# Side-chain substitutions in a minibinder for a bacterial acetyltransferase

The target is a maltose/galactoside acetyltransferase domain-containing protein from Gammaproteobacteria, and the sequence here may be just one domain of it. The site lies mainly along its helical N-terminal stretch, where hydrophobic side chains alternate with basic ones.

Target sequence: MLALKKFVCLFYYIAYRNILKKTNKPKINGRVRLIGSIEFGNNNHLNGAELQGQGGIVIGDNFHSAKGLVILTQNHNWKGSALPYDNTVIKKKVVIGDNVWVGMNVIILPGVKIGEGCIIQAGSVVSKDIPDLAIAGGNPANVIKLRDHNHYYGLKKSEKFH

Starting minibinder, 63 residues: SDEGLFSPSLRPFYRAVVAIVMEGERTGDKKKARRRLLKIVQKLKDDPDVYKLFREFVESIYP

Predicted complex (target, then binder):
Amino acid sequence: MLALKKFVCLFYYIAYRNILKKTNKPKINGRVRLIGSIEFGNNNHLNGAELQGQGGIVIGDNFHSAKGLVILTQNHNWKGSALPYDNTVIKKKVVIGDNVWVGMNVIILPGVKIGEGCIIQAGSVVSKDIPDLAIAGGNPANVIKLRDHNHYYGLKKSEKFH
Amino acid sequence: SDEGLFSPSLRPFYRAVVAIVMEGERTGDKKKARRRLLKIVQKLKDDPDVYKLFREFVESIYP
């Protein structure tokens, strides 16, 4: 029922209005939890995500998440004065470029930069930077291959965005 | 931004809107559904951001 799907999206916009009024609003097609500072570019699609932006999250244009995305931007300090960690927190921004697609149940750790045009395979844990146009997967996620450069930039130049 | 979809203060609002939309879909009477939703919009005037979002939603489903 399309009307109810649109209302669910509206309800998320109302619930998170203090975060979302400061940025572009993604289309929300699944359960989301938003915390902290999150900046969205245009034409973003959240099909289920938990975005913990206490250290800042910046997402470019045309981002698509599948169900189960988690982005973390802070850690307890395990190198401090107590076990298993002390009462301090280390915050690191996550940056995601344009035209990125993340598969189901991806986890992105604090401080990661994901380049434009990346595809992150389902079930991956991204603990380090991923270069532009990479198809990456695993835990820890590693580059498997690159998109074809001419094909990607041809579509980008022609503005063929889903 | 402190509470999600499960906030007790938002639950009656959510239920009222769902009830109106479901009744409108069941009966096909979109004019009545639109009118009932617009009455809810008027109750939201004290929060301009919520008022604007809800009004845009109503126009998108029942122009």
């Amino acid at each position: 029922m399309l009307a109810l799907k649109k209302f669910v999206c509206l309800f998320y916009y109302i619930a998170y209005r203090n975060i979302l009024k400061k940025t572009n609003k993604p289309k929300i097609n699944g359960r989301v939890r938003l915390i902290g500072s999150i900046e969205f570019g245009n034409n973003n699609h959240l099909n289920g995500a938990e975005l913990q932006g206490q250290g800042g999250i910046v997402i470019g244009d045309n981002f698509h998440s599948a169900k189960g995305l988690v982005i973390l931007t802070q850690n307890h300090n395990w190198k401090g004065s107590a076990l298993p960690y002390d009462n301090t927190v280390i915050k690191k921004k996550v940056v995601i470029g344009d035209n990125v697609w993340v598969g189901m149940n991806v986890i992105i750790l604090p401080g990661v930069k994901i380049g434009e045009g990346c595809i992150i395979q389902a079930g991956s844990v991204v603990s380090k930077d991923i270069p532009d146009l990479a198809i990456a997967g695993g835990n820890p996620a590693n580059v498997i291959k690159l998109r074809d450069h001419n094909h990607y930039y041809g579509l980008k130049k022609s503005e063929k965005f889903h | 931004s402190d509470e999600g979809l499960f906030s007790p203060s938002l639950r009656p609002f959510y239920r009222a809107v769902v009830a109106i939309v479901m009744e409108g879909e069941r009966t096909g009477d979109k004019k009545k559904a639109r009118r009932r939703l617009l009455k809810i919009v008027q109750k939201l005037k004290d929060d301009p951001d919520v008022y604007k979002l809800f009004r845009e939603f109503v126009e998108s489903i029942y122009p």

None of these binders has been made or assayed, so all structures and outcomes are computed predictions. Each step applies substitutions to the binder and is compared with the baseline, the best design up to that point.

## V17T + E25D + F54H

Binder V17 and E25, in helix 1, touch target F7 and M1 respectively, while F54 in helix 3 meets target L10. What does V17T + E25D + F54H do?

The combination is predicted to be harmful and is dropped. No reliable pose emerges, so contacts cannot show which substitution is responsible.

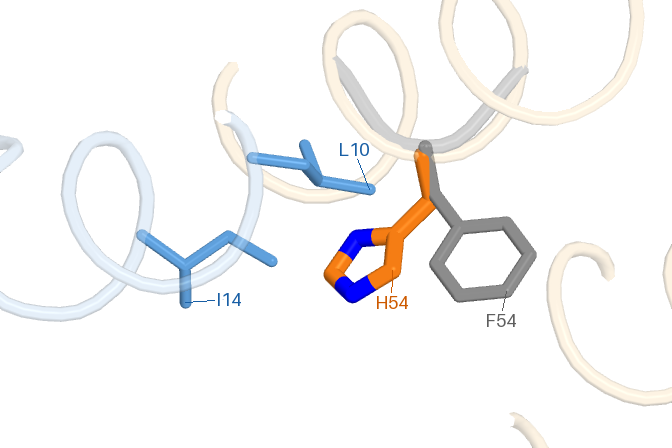
F54H beside target L10 and I14, with the old side chain gray, the new one orange and target residues blue. Throughout, dashed lines are the polar contacts of just the one model drawn; the text follows the consensus of the predictions, so the two can differ.

## L53R

Binder L53, in helix 3, rests on target Y13. Can arginine take its place?

L53R is predicted to be harmless, but without a gain the baseline stays. Arginine keeps the contact while bringing its positive charge near target K25. Its long aliphatic stem probably stands in for leucine.

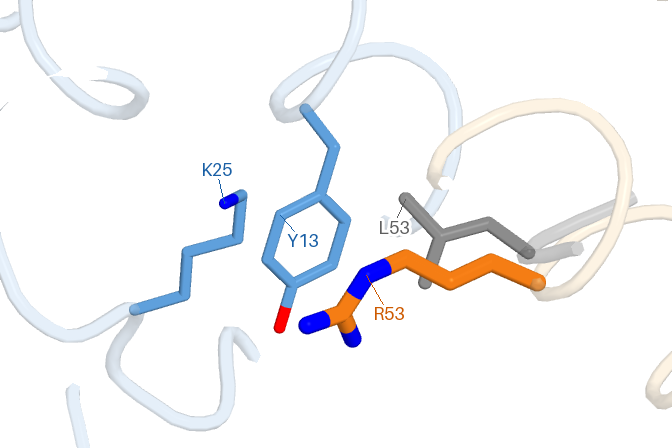
L53R with target Y13 and K25, the old binder overlaid on the new pose.

## E3R + V17R

Binder loop residue E3 has no lasting partner, whereas V17 lies against target F7. What if both become arginine?

The predicted effect is strongly negative, and the baseline stands. The complex cannot be modelled confidently. Burying a long, charged side chain at position 17 is a plausible cause, though E3R may contribute.

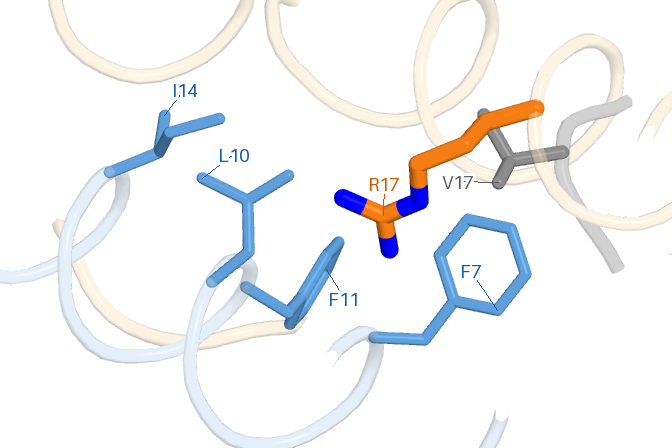
V17R with target F7, L10, F11 and I14.

## S1Y + L10F

Binder S1 makes no steady contact, and binder L10 in helix 1 touches target F11. How do aromatic rings fare here?

The pair is predicted to be harmless but no better, and is not kept. Neither ring settles on the target, and binder F13 loses target F11. Extra hydrophobic area presumably offers little without a partner.

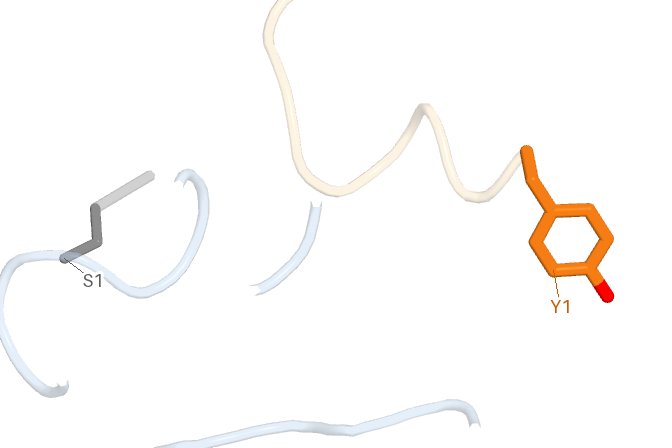
S1Y, the old binder overlaid on the new pose, with no target residue near enough to draw.

## D47S + S60Q

Binder loop residue D47 forms a salt bridge with target R17, and S60 in helix 3 grazes target K6. What follows from D47S + S60Q?

This pair is predicted to be helpful and joins the baseline. Neither new side chain holds a contact, but helix 1 repacks: binder L10, V17 and V21 gain target I14, F11 and F7 respectively, while other contacts lapse. The benefit may be indirect and cannot be assigned to either substitution.

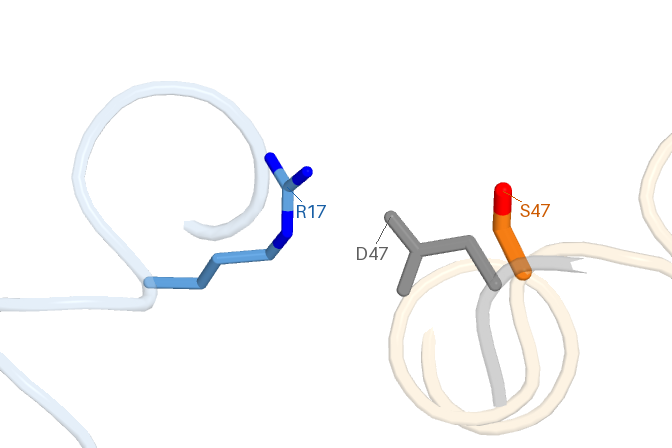
D47S with target R17.

## M22V

Binder M22, in helix 1, now only brushes target L4. Does changing it to valine matter?

The predicted effect is negative, so methionine stays. Valine brushes the same residue, and the contacts do not clearly explain the result. Its lower helix propensity may play a part.

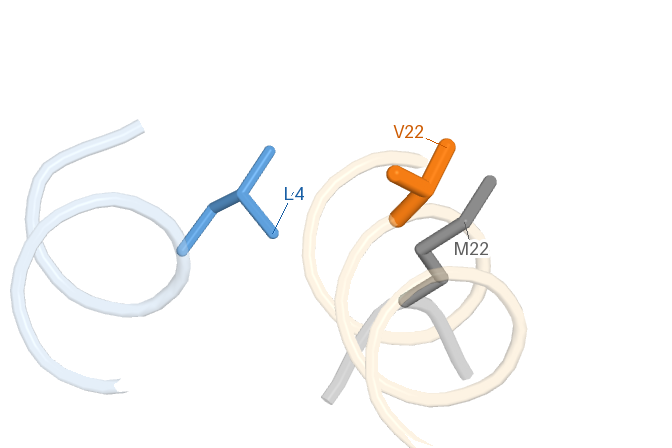
M22V with target L4.

## V17T

Binder V17 sits against target F7 and F11. What does threonine do on its own?

V17T is predicted to be helpful and is carried forward. Threonine, similar to valine in shape, keeps both ring contacts, and binder M22 regains its packing against target L4. Why the hydroxyl helps is unclear, but the result suggests that E25D or F54H caused the first step's loss, albeit on a different baseline.

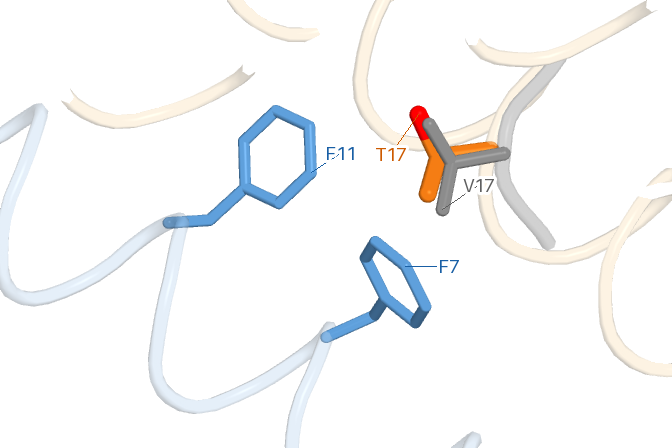
V17T with target F7 and F11.

## F6L + M22K

Binder loop residue F6 covers target F11, Y12 and A15, and binder M22 meets target L4. How does F6L + M22K compare?

It is predicted to be harmful and is set aside. Leucine lets go of target Y12, lysine still reaches target L4, and binder L10 loses target F11 and I14. Either the lost packing or a charge beside a hydrophobic partner could be responsible.

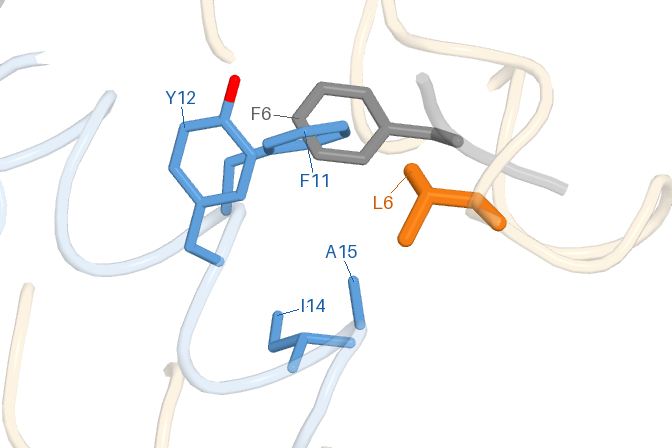
F6L with target F11, Y12, I14 and A15.

## L10W + D49W + F54W

Binder L10 touches target F11, I14 and A15, binder D49 pairs with target R17, and binder F54 meets target L10 and F11. What if all three become tryptophan?

A large negative effect is predicted, leaving the baseline unchanged. There is no dependable pose. The bulky rings probably crowd the interface, and tryptophan cannot form the salt bridge.

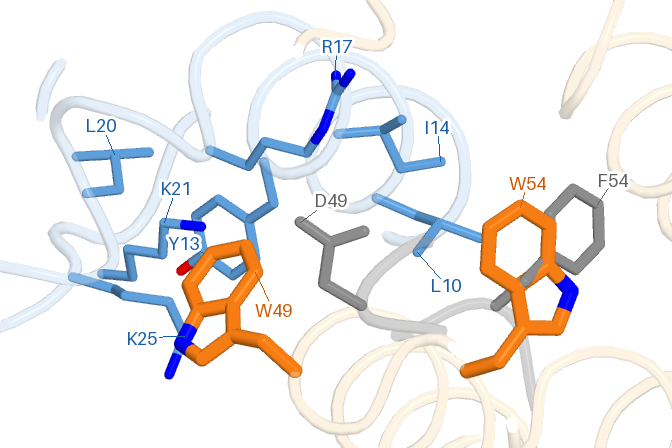
D49W + F54W with target residues including L10, I14, R17 and K21.

## V50W + V58M + I61F

Along binder helix 3, V50 contacts target I14 and R17, V58 contacts target F7, and I61 contacts target A3, K6 and F7. What comes of the larger side chains in V50W + V58M + I61F?

They are predicted to be very harmful and are discarded. Tryptophan retains only target I14, methionine skims target F7, and phenylalanine trades target F7 for target L2. The original branched residues seem to fit this face better.

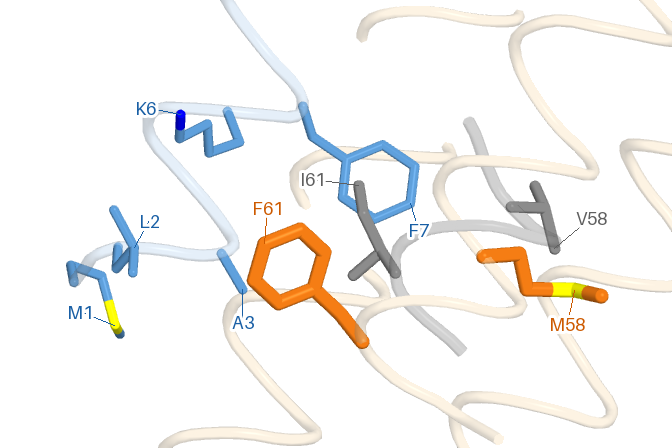
V58M + I61F with target M1, L2, A3, K6 and F7.

## S7P + D49K

Binder loop residue S7 has no stable contact, while D49 bridges to target R17. How does S7P + D49K turn out?

The predicted effect is strongly negative, and neither is retained. No trustworthy pose is available, but lysine would likely repel target R17, and proline may distort the loop.

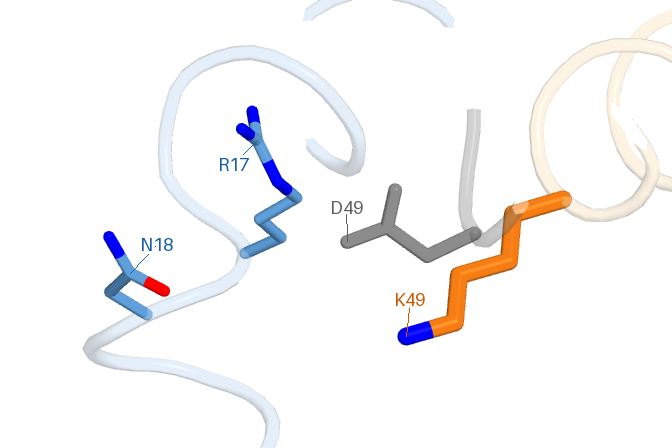
D49K with target R17 and N18.

## V18F + I61Y

Binder V18 leans on target L4, and binder I61 on target A3, K6 and F7. What is the effect of V18F + I61Y?

The pair is predicted to be very harmful, so the baseline holds. The binder finds no convincing placement. Both variants with a ring at position 61 fare badly, which suggests limited room, although neither isolates that substitution.

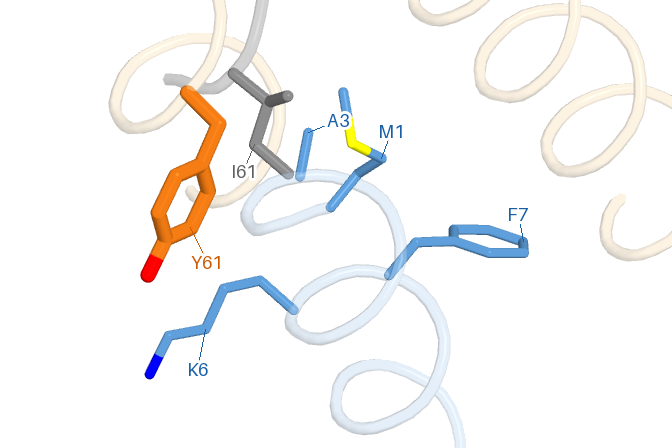
I61Y with target M1, A3, K6 and F7.

## F6L + V18R + S47D

Binder F6 touches target F11, Y12 and A15, binder V18 touches target L4, and binder S47 lacks a steady partner. Where does F6L + V18R + S47D lead?

The predicted effect is positive, making this the baseline. The pose shifts: leucine meets target F11, I14 and A15, arginine lies on target F7, and aspartate restores the bridge to target R17. Arginine can interact favorably with aromatic rings, which may help. Credit remains uncertain, since F6L also appears in a losing pair and D47S in a winning one.

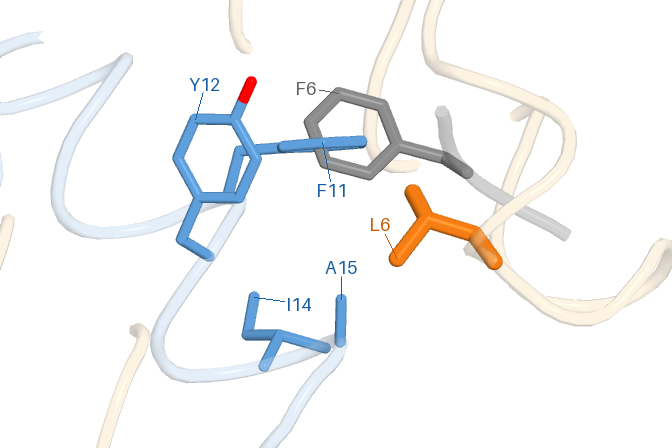
F6L with target F11, Y12, I14 and A15.

## L6F + F54I

Binder L6 contacts target F11, I14 and A15, and binder F54 contacts target L10 and I14. What happens with L6F + F54I?

A strongly negative effect is predicted, and the pair is dropped. Phenylalanine exchanges target I14 for Y12, and isoleucine loses target L10. Earlier baselines accommodate binder F6, so F54I seems the likelier cause, though the shifted pose may prefer leucine at position 6.

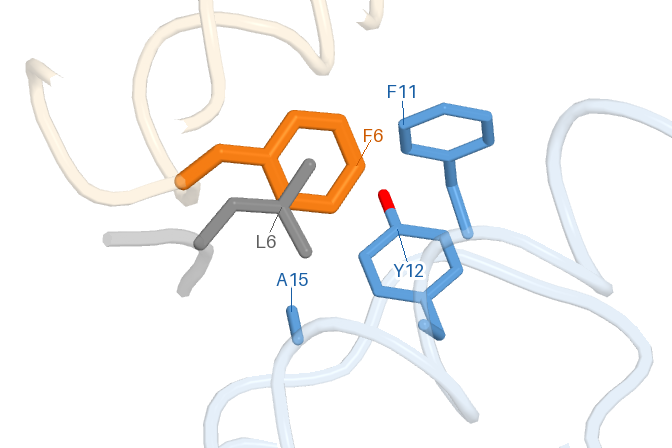
L6F with target F11, Y12 and A15, the old binder overlaid on the new pose.

## L5K + I61L

Binder loop residue L5 lies against target F11, Y16 and R33, and binder I61 against target A3 and K6. How does L5K + I61L fare?

It is predicted to be harmful and is not adopted. Lysine holds no contact, and leucine keeps only target A3. A positive charge probably suits the aromatic patch near target R33 poorly, but the lost packing at position 61 may also count.

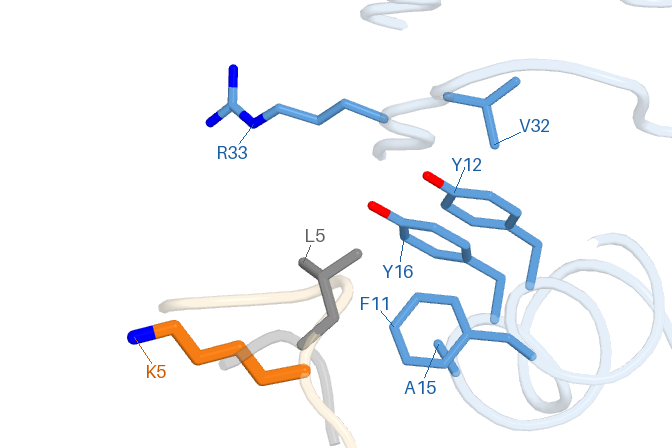
L5K with target residues including F11, Y12, Y16 and R33.

## D2L + Q60E

Binder loop residue D2 touches target F11, hydrogen-bonds to target Y12 and forms a salt bridge with target R33. Binder Q60 just reaches target K6. What does D2L + Q60E bring?

The pair is predicted to be helpful and is kept. Leucine nestles against target V8, F11 and Y12, while glutamate lies along target K6 and forms a salt bridge with it. Hydrophobic burial, the new charge pair or both apparently outweigh the lost polar contacts.

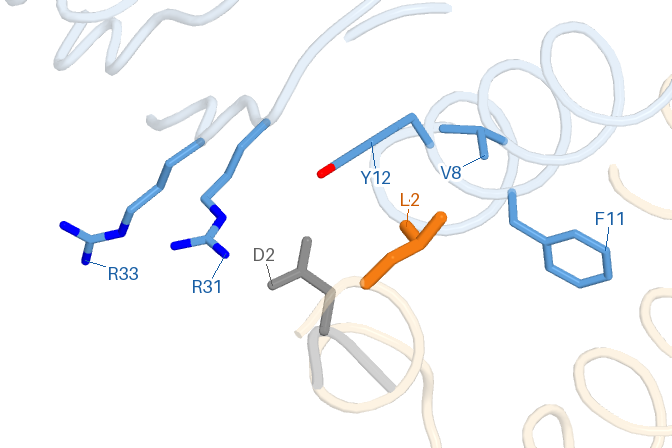
D2L with target V8, F11, Y12, R31 and R33.

## What the predictions favor

The best design overall: SLEGLLSPSLRPFYRATRAIVMEGERTGDKKKARRRLLKIVQKLKDDPDVYKLFREFVEEIYP

It differs from the start by D2L + F6L + V17T + V18R + S60E. It is predicted to be far better, and its interface is modelled with confidence.

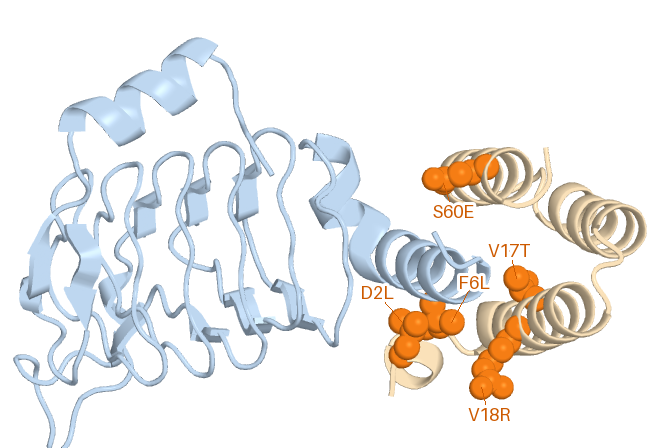
The whole final complex, target pale blue and binder pale orange, with side chains that differ from the start as orange spheres.

The predictions favor a closely fitted hydrophobic face. Binder leucines 2, 5 and 6 cover the patch around target F11, Y12 and Y16. In helix 1, binder Y14 and the compact T17 meet target F7 and F11, with binder R18 also on target F7. Only V17T shows a predicted benefit in isolation. In helix 3, branched V50 and I61 and aromatic F54 and F57 follow the target from A3 to R17.

Acidic residues suit the borders of this face, where binder D47, D49 and E60 pair with target R17, K21 and K6 respectively.

The predictions disfavor valine at binder position 22. Combined substitutions also argue, less directly, against positive charge at 5, 17, 22 or 49, bulky rings at 50 or 61, and replacing F54.